The target is a DUF4142 domain-containing protein from Pedobacter psychrophilus.

Target sequence: MSFQACEKDVFPTETTSKNELFIRELYSNNRVKILAAEAAIDKSTNADVINFSNELLKFHNELEVEILLLAASKSVFTNKELLNYHRNNINLLYNYPNTEFNKQFVFLIRLSQVEALEILTEADANDIDDDFKLWGLEQLPKIAQKLDEAEILAAKIP

Starting binder sequence: MSEESREEIKRLIAELKEIYSMDVEEQEEILLKGSSPETLAEHRERMDRGEDLFEEVYVILKAAQ

All structures here are computed, so every effect on binding is a prediction rather than a measurement.

## Round 1: position 10

Following the change of K to N at position 10, the complex shows impaired predicted binding. In the binder's first helix, K10 lies against target E122 and forms a salt bridge with it. Asparagine keeps a hydrogen bond to E122, but this neutral link seems a poor substitute for the charge pair. K10 stays.

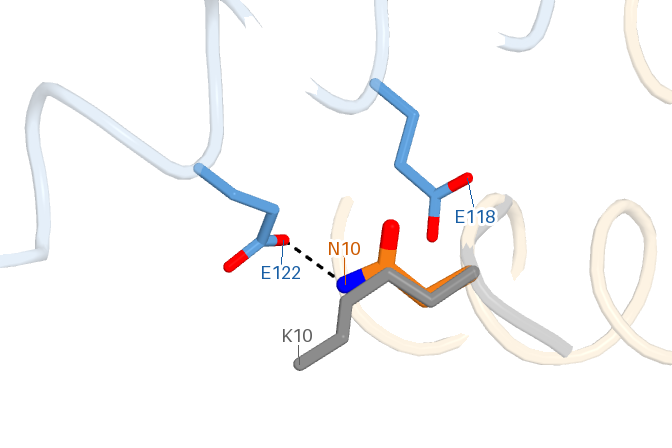
K to N at position 10 near target E118 and E122, with the old side chain gray, the new one orange and target residues blue. Only one of the repeated predictions is pictured each time, with dashes for its possible hydrogen bonds; the text goes by what most predictions agree on, which may be fewer bonds.

## Round 2: position 61

With L to D at position 61, the binder is predicted to bind far less tightly. L61, late in the third helix, only grazes target L147. The variant cannot be placed reliably on the target, so any explanation is tentative, but a carboxylate would suit this nonpolar neighbor badly. The change is dropped.

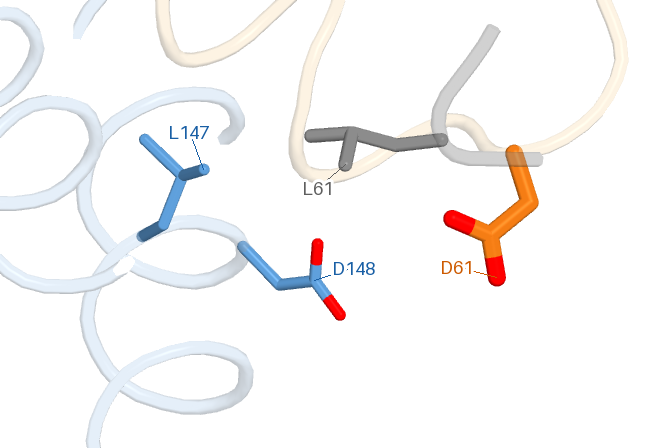
L to D at position 61, overlaid on the earlier design's pose, near target L147 and D148.

## Round 3: position 51

The variant with E to L at position 51 behaves as a severely compromised binder in the prediction. E51, in the third helix, forms a salt bridge with target R110, which leucine cannot do. Losing that pair may be responsible, although the variant's placement is too uncertain to tell. E51 is retained.

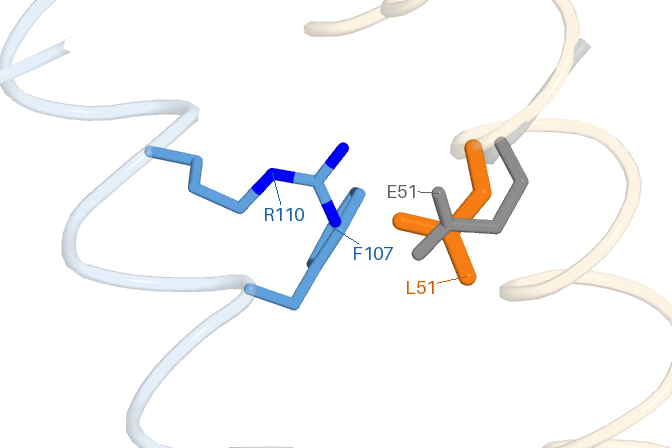
E to L at position 51, with target F107 and R110.

## Round 4: position 20

Changing Y to N at position 20 leaves the binder's predicted potency about the same. From the first helix, Y20 rests against target F107, L108 and L111. Asparagine still touches F107 and L111 and adds a hydrogen bond to target Q104, perhaps offsetting the loss of the ring. The best design so far keeps Y20.

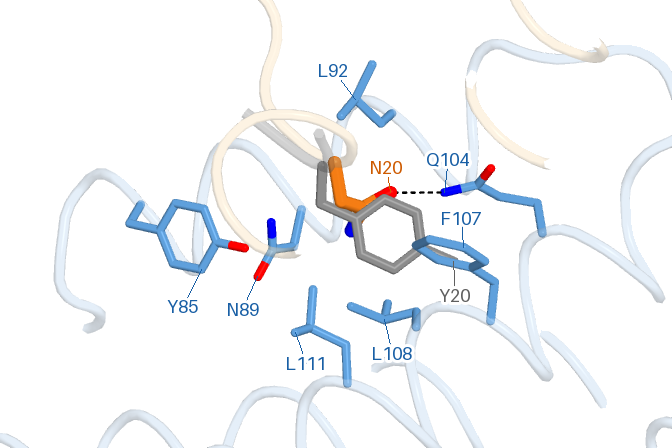
Y to N at position 20, with target residues including Q104, F107, L108 and L111.

## Round 5: position 61

Should L become E at position 61, recognition of the target is expected to deteriorate sharply. The light contact with target L147 gives way to a complex that cannot be modeled with confidence. Both acids fare alike despite their different lengths, suggesting that negative charge is unwelcome here. L61 stays.

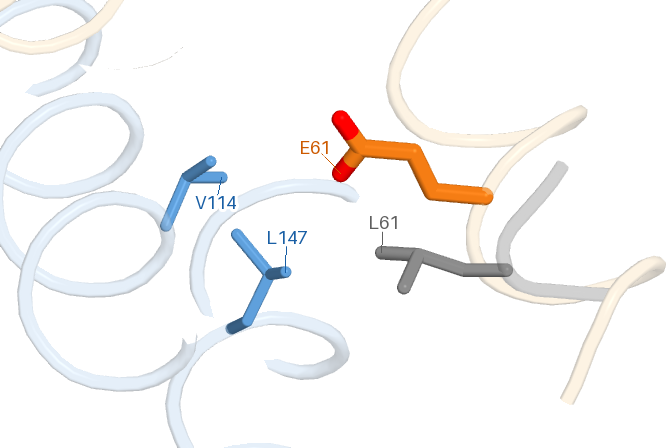
L to E at position 61, overlaid on the earlier design's pose, near target V114 and L147.

## Round 6: position 20

The variant with Y to G at position 20 is predicted to bind worse and is dropped. Glycine holds none of tyrosine's contacts with target F107, L108 and L111, and new contacts from binder V24 and Q27 do not make up the difference. Since asparagine is tolerated, the position seems to need a side chain that reaches the target, though not necessarily a ring. Glycine may also loosen the helix.

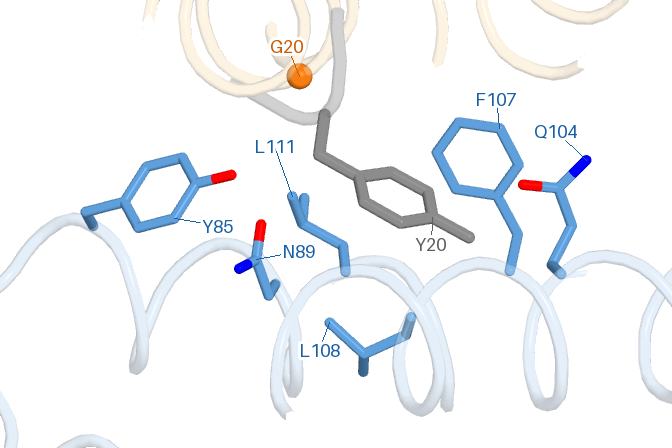
Y to G at position 20, with target residues including F107, L108 and L111.

## Round 7: position 16

Following the change of L to W at position 16, the complex shows weaker predicted binding. L16, in the first helix, meets target F107, whereas tryptophan lies against target Y85, L111 and E115. The binder moves, and its Y20 gains target N88 and L92 but loses L108, while its K17 loses packing with E115. The large ring probably forces a less favorable fit, and L16 is kept.

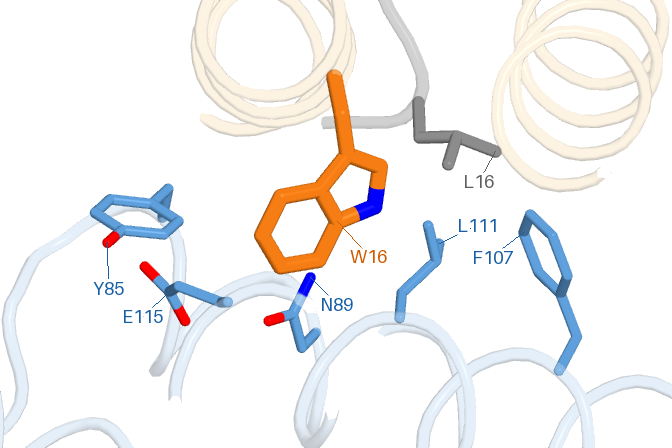
L to W at position 16, with target Y85, N89, F107, L111 and E115.

## Round 8: position 44

With R to V at position 44, the binder appears in the prediction to bind less tightly. R44, in the third helix, forms a salt bridge with target E100. Short, uncharged valine makes no lasting contact with the target, which plausibly explains the decline despite a new contact between binder Y58 and target D148. R44 stays.

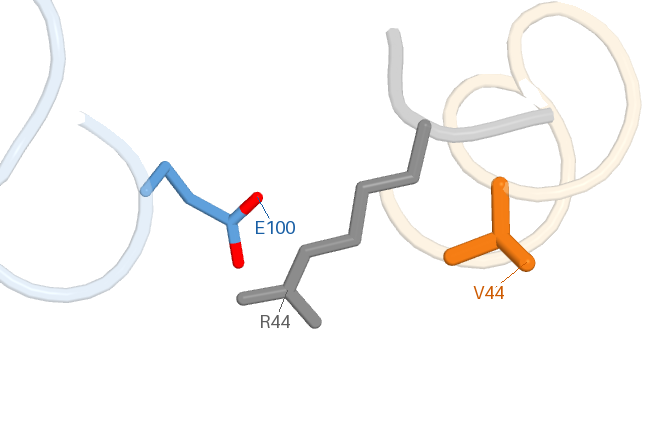
R to V at position 44, with target E100.

## Round 9: position 47

The variant with M to Q at position 47 is predicted to be roughly equivalent to the best design so far. In the third helix, M47 lies against target Q104 and F107. Glutamine, similar in length, keeps the F107 contact and hydrogen-bonds to Q104. Elsewhere, gains at target E118 and T121 may balance losses that include the salt bridge from binder R44 to target E100. M47 is retained.

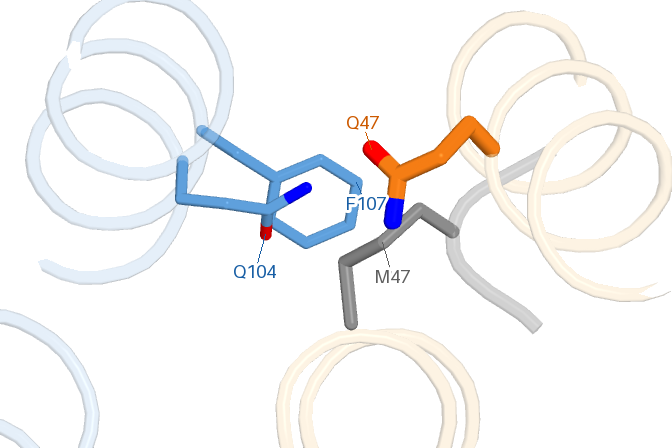
M to Q at position 47, with target Q104 and F107.

## Round 10: position 61

Changing L to F at position 61 renders the binder more potent in the prediction. Where leucine only brushes target L147, phenylalanine settles against target L117. Together with the two acidic variants, this suggests a site that favors a large nonpolar group. Binder I9 also gains target E118, and binder Y20 gains target L92 and a hydrogen bond to the N89 backbone, while binder K17 and Y58 lose some packing. F61 is carried forward.

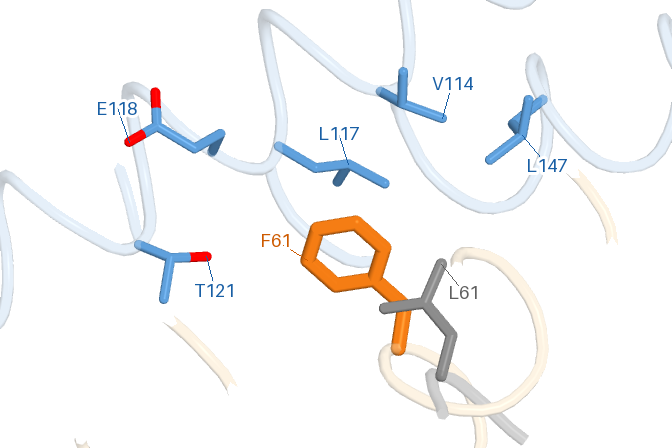
L to F at position 61, with target V114, L117, E118, T121 and L147.

## Round 11: position 22

Should M become L at position 22, recognition of the target is expected to continue essentially unaltered. This residue lies in the loop after the binder's first helix, and either nonpolar side chain rests against target Y96. Binder R44 comes close to the like-charged target K103, without evident net cost. M22 stays.

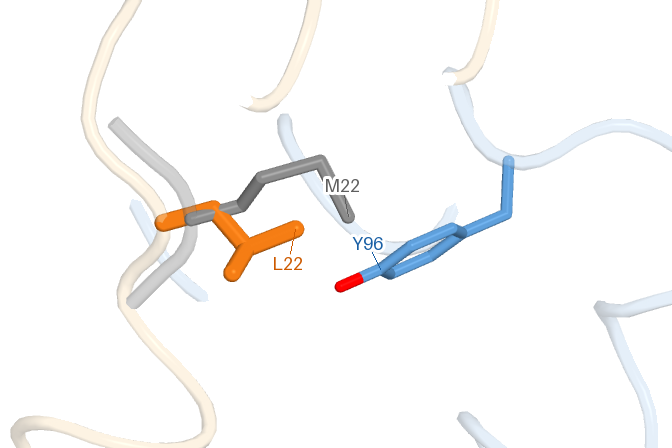
M to L at position 22, with target Y96.

## Round 12: position 54

The variant with F to Y at position 54 is predicted to bind better and is kept. F54, in the third helix, sits among target F107, R110, L111 and V114. Tyrosine preserves these contacts and also reaches target E151 with a hydrogen bond, a likely source of the gain. The binder also repositions: among other adjustments, its L16 gains target L111 and its Y20 loses the bond to target N89.

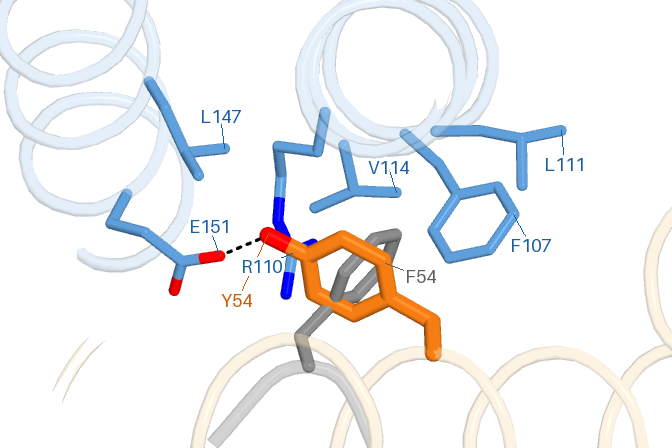
F to Y at position 54, with target F107, R110, L111, V114, L147 and E151.

## Round 13: position 57

Following the change of V to L at position 57, the complex shows impaired predicted binding. Both side chains contact target V114 from the third helix. Binder K10 gains packing with target E122, while binder R6 loses target A125. These contacts do not clearly explain the result, though leucine may be too bulky. V57 stays.

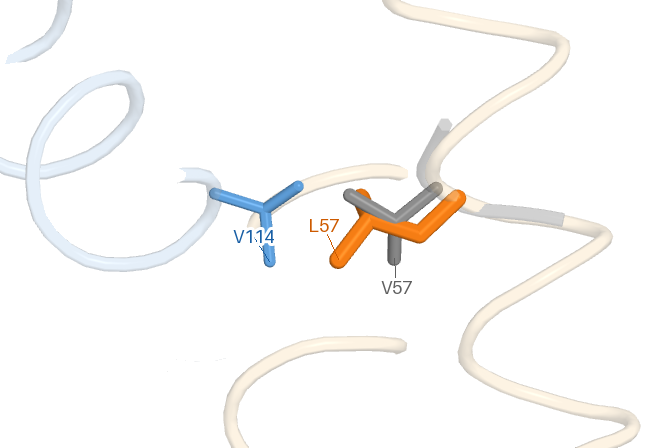
V to L at position 57, with target V114.

## Round 14: position 32

With L to I at position 32, the binder is predicted to bind about as tightly as before. L32, in the second helix, only skims target N95. Isoleucine makes fuller contact, but a nonpolar group against this polar amide seems to add little. L32 is retained.

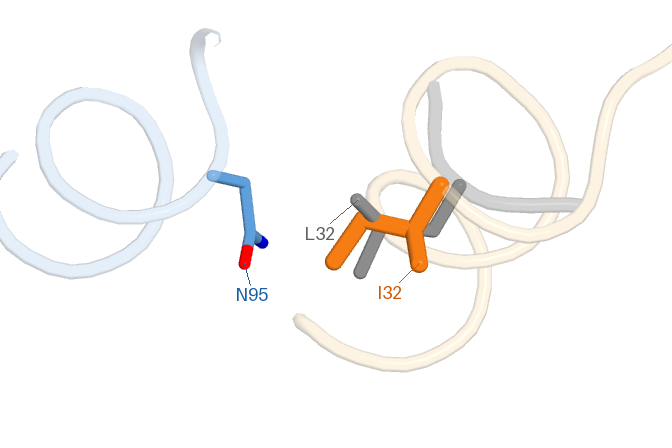
L to I at position 32, with target N95.

## Round 15: position 27

The variant with Q to M at position 27 behaves as an improved binder in the prediction. From the second helix, Q27 touches target N91 and L92 and hydrogen-bonds to N95 and the backbone of N88 and L92. Methionine gives up those bonds and lies against N88 and L92.

The backbone of binder Y20 and M22 now hydrogen-bonds to target N88 and N84, respectively, while losses include the salt bridge from binder K17 to target E115. Nonpolar packing and the new backbone bonds may together outweigh what is lost. M27 is carried forward.

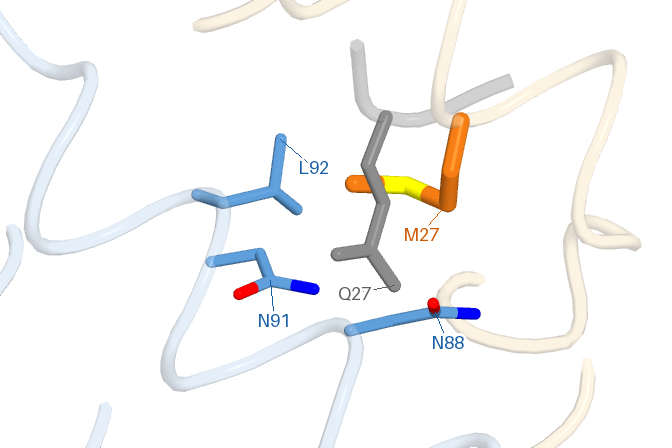
Q to M at position 27, with the old binder overlaid on the new pose, near target N88, N91 and L92.

## Round 16: position 43

Changing H to Q at position 43 makes the binder neither clearly more nor less potent in the prediction. Both residues lie against target Y96 from the third helix, so the histidine ring appears dispensable. Binder L40 gains a contact with target P97, to no evident benefit. H43 stays.

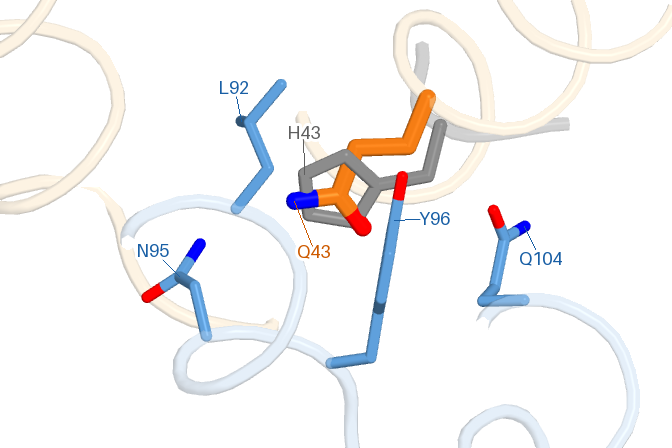
H to Q at position 43, with target L92, N95, Y96 and Q104.

## Final design and target preferences

The best design overall combines L to F at position 61, F to Y at position 54 and Q to M at position 27. It is predicted to bind far better than the starting design, with a confidently modeled interface.

Final binder sequence: MSEESREEIKRLIAELKEIYSMDVEEMEEILLKGSSPETLAEHRERMDRGEDLYEEVYVIFKAAQ

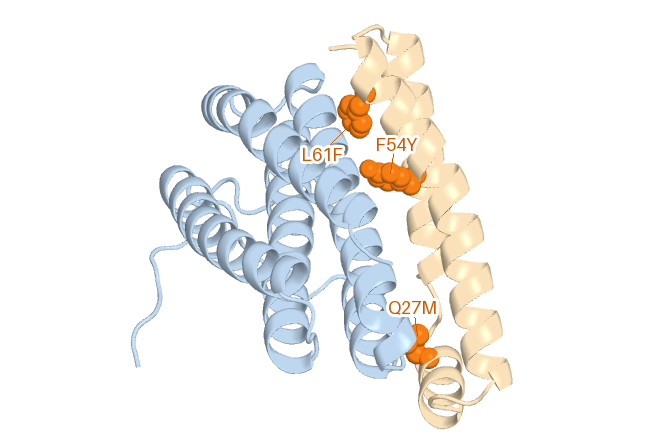
The whole final complex, with the target pale blue, the binder pale orange and the side chains that differ from the start as orange spheres.

The predictions favor nonpolar coverage of target F107, L111, V114 and L117, provided by binder I13, L16, Y20, M47, Y54, V57 and F61. Aromatic rings suit position 61, against target L117, and position 54, where a hydroxyl can also reach target E151. Methionine at position 27 suits target N88 and L92.

Around this core, the predictions favor keeping binder K10, E51 and R44, which initially pair with target E122, R110 and E100. Only the R44 pair persists in the final model, where binder R6 and E55 take over the other two. Binder positions 20, 43 and 47 accept an amide side chain, and positions 22 and 32 accept a similar nonpolar one, all without predicted gain.

The predictions argue most strongly against an acid at binder position 61 or leucine at 51. They also disfavor glycine at 20, shorter neutral residues at 10 and 44, and the added bulk of tryptophan at 16 or leucine at 57.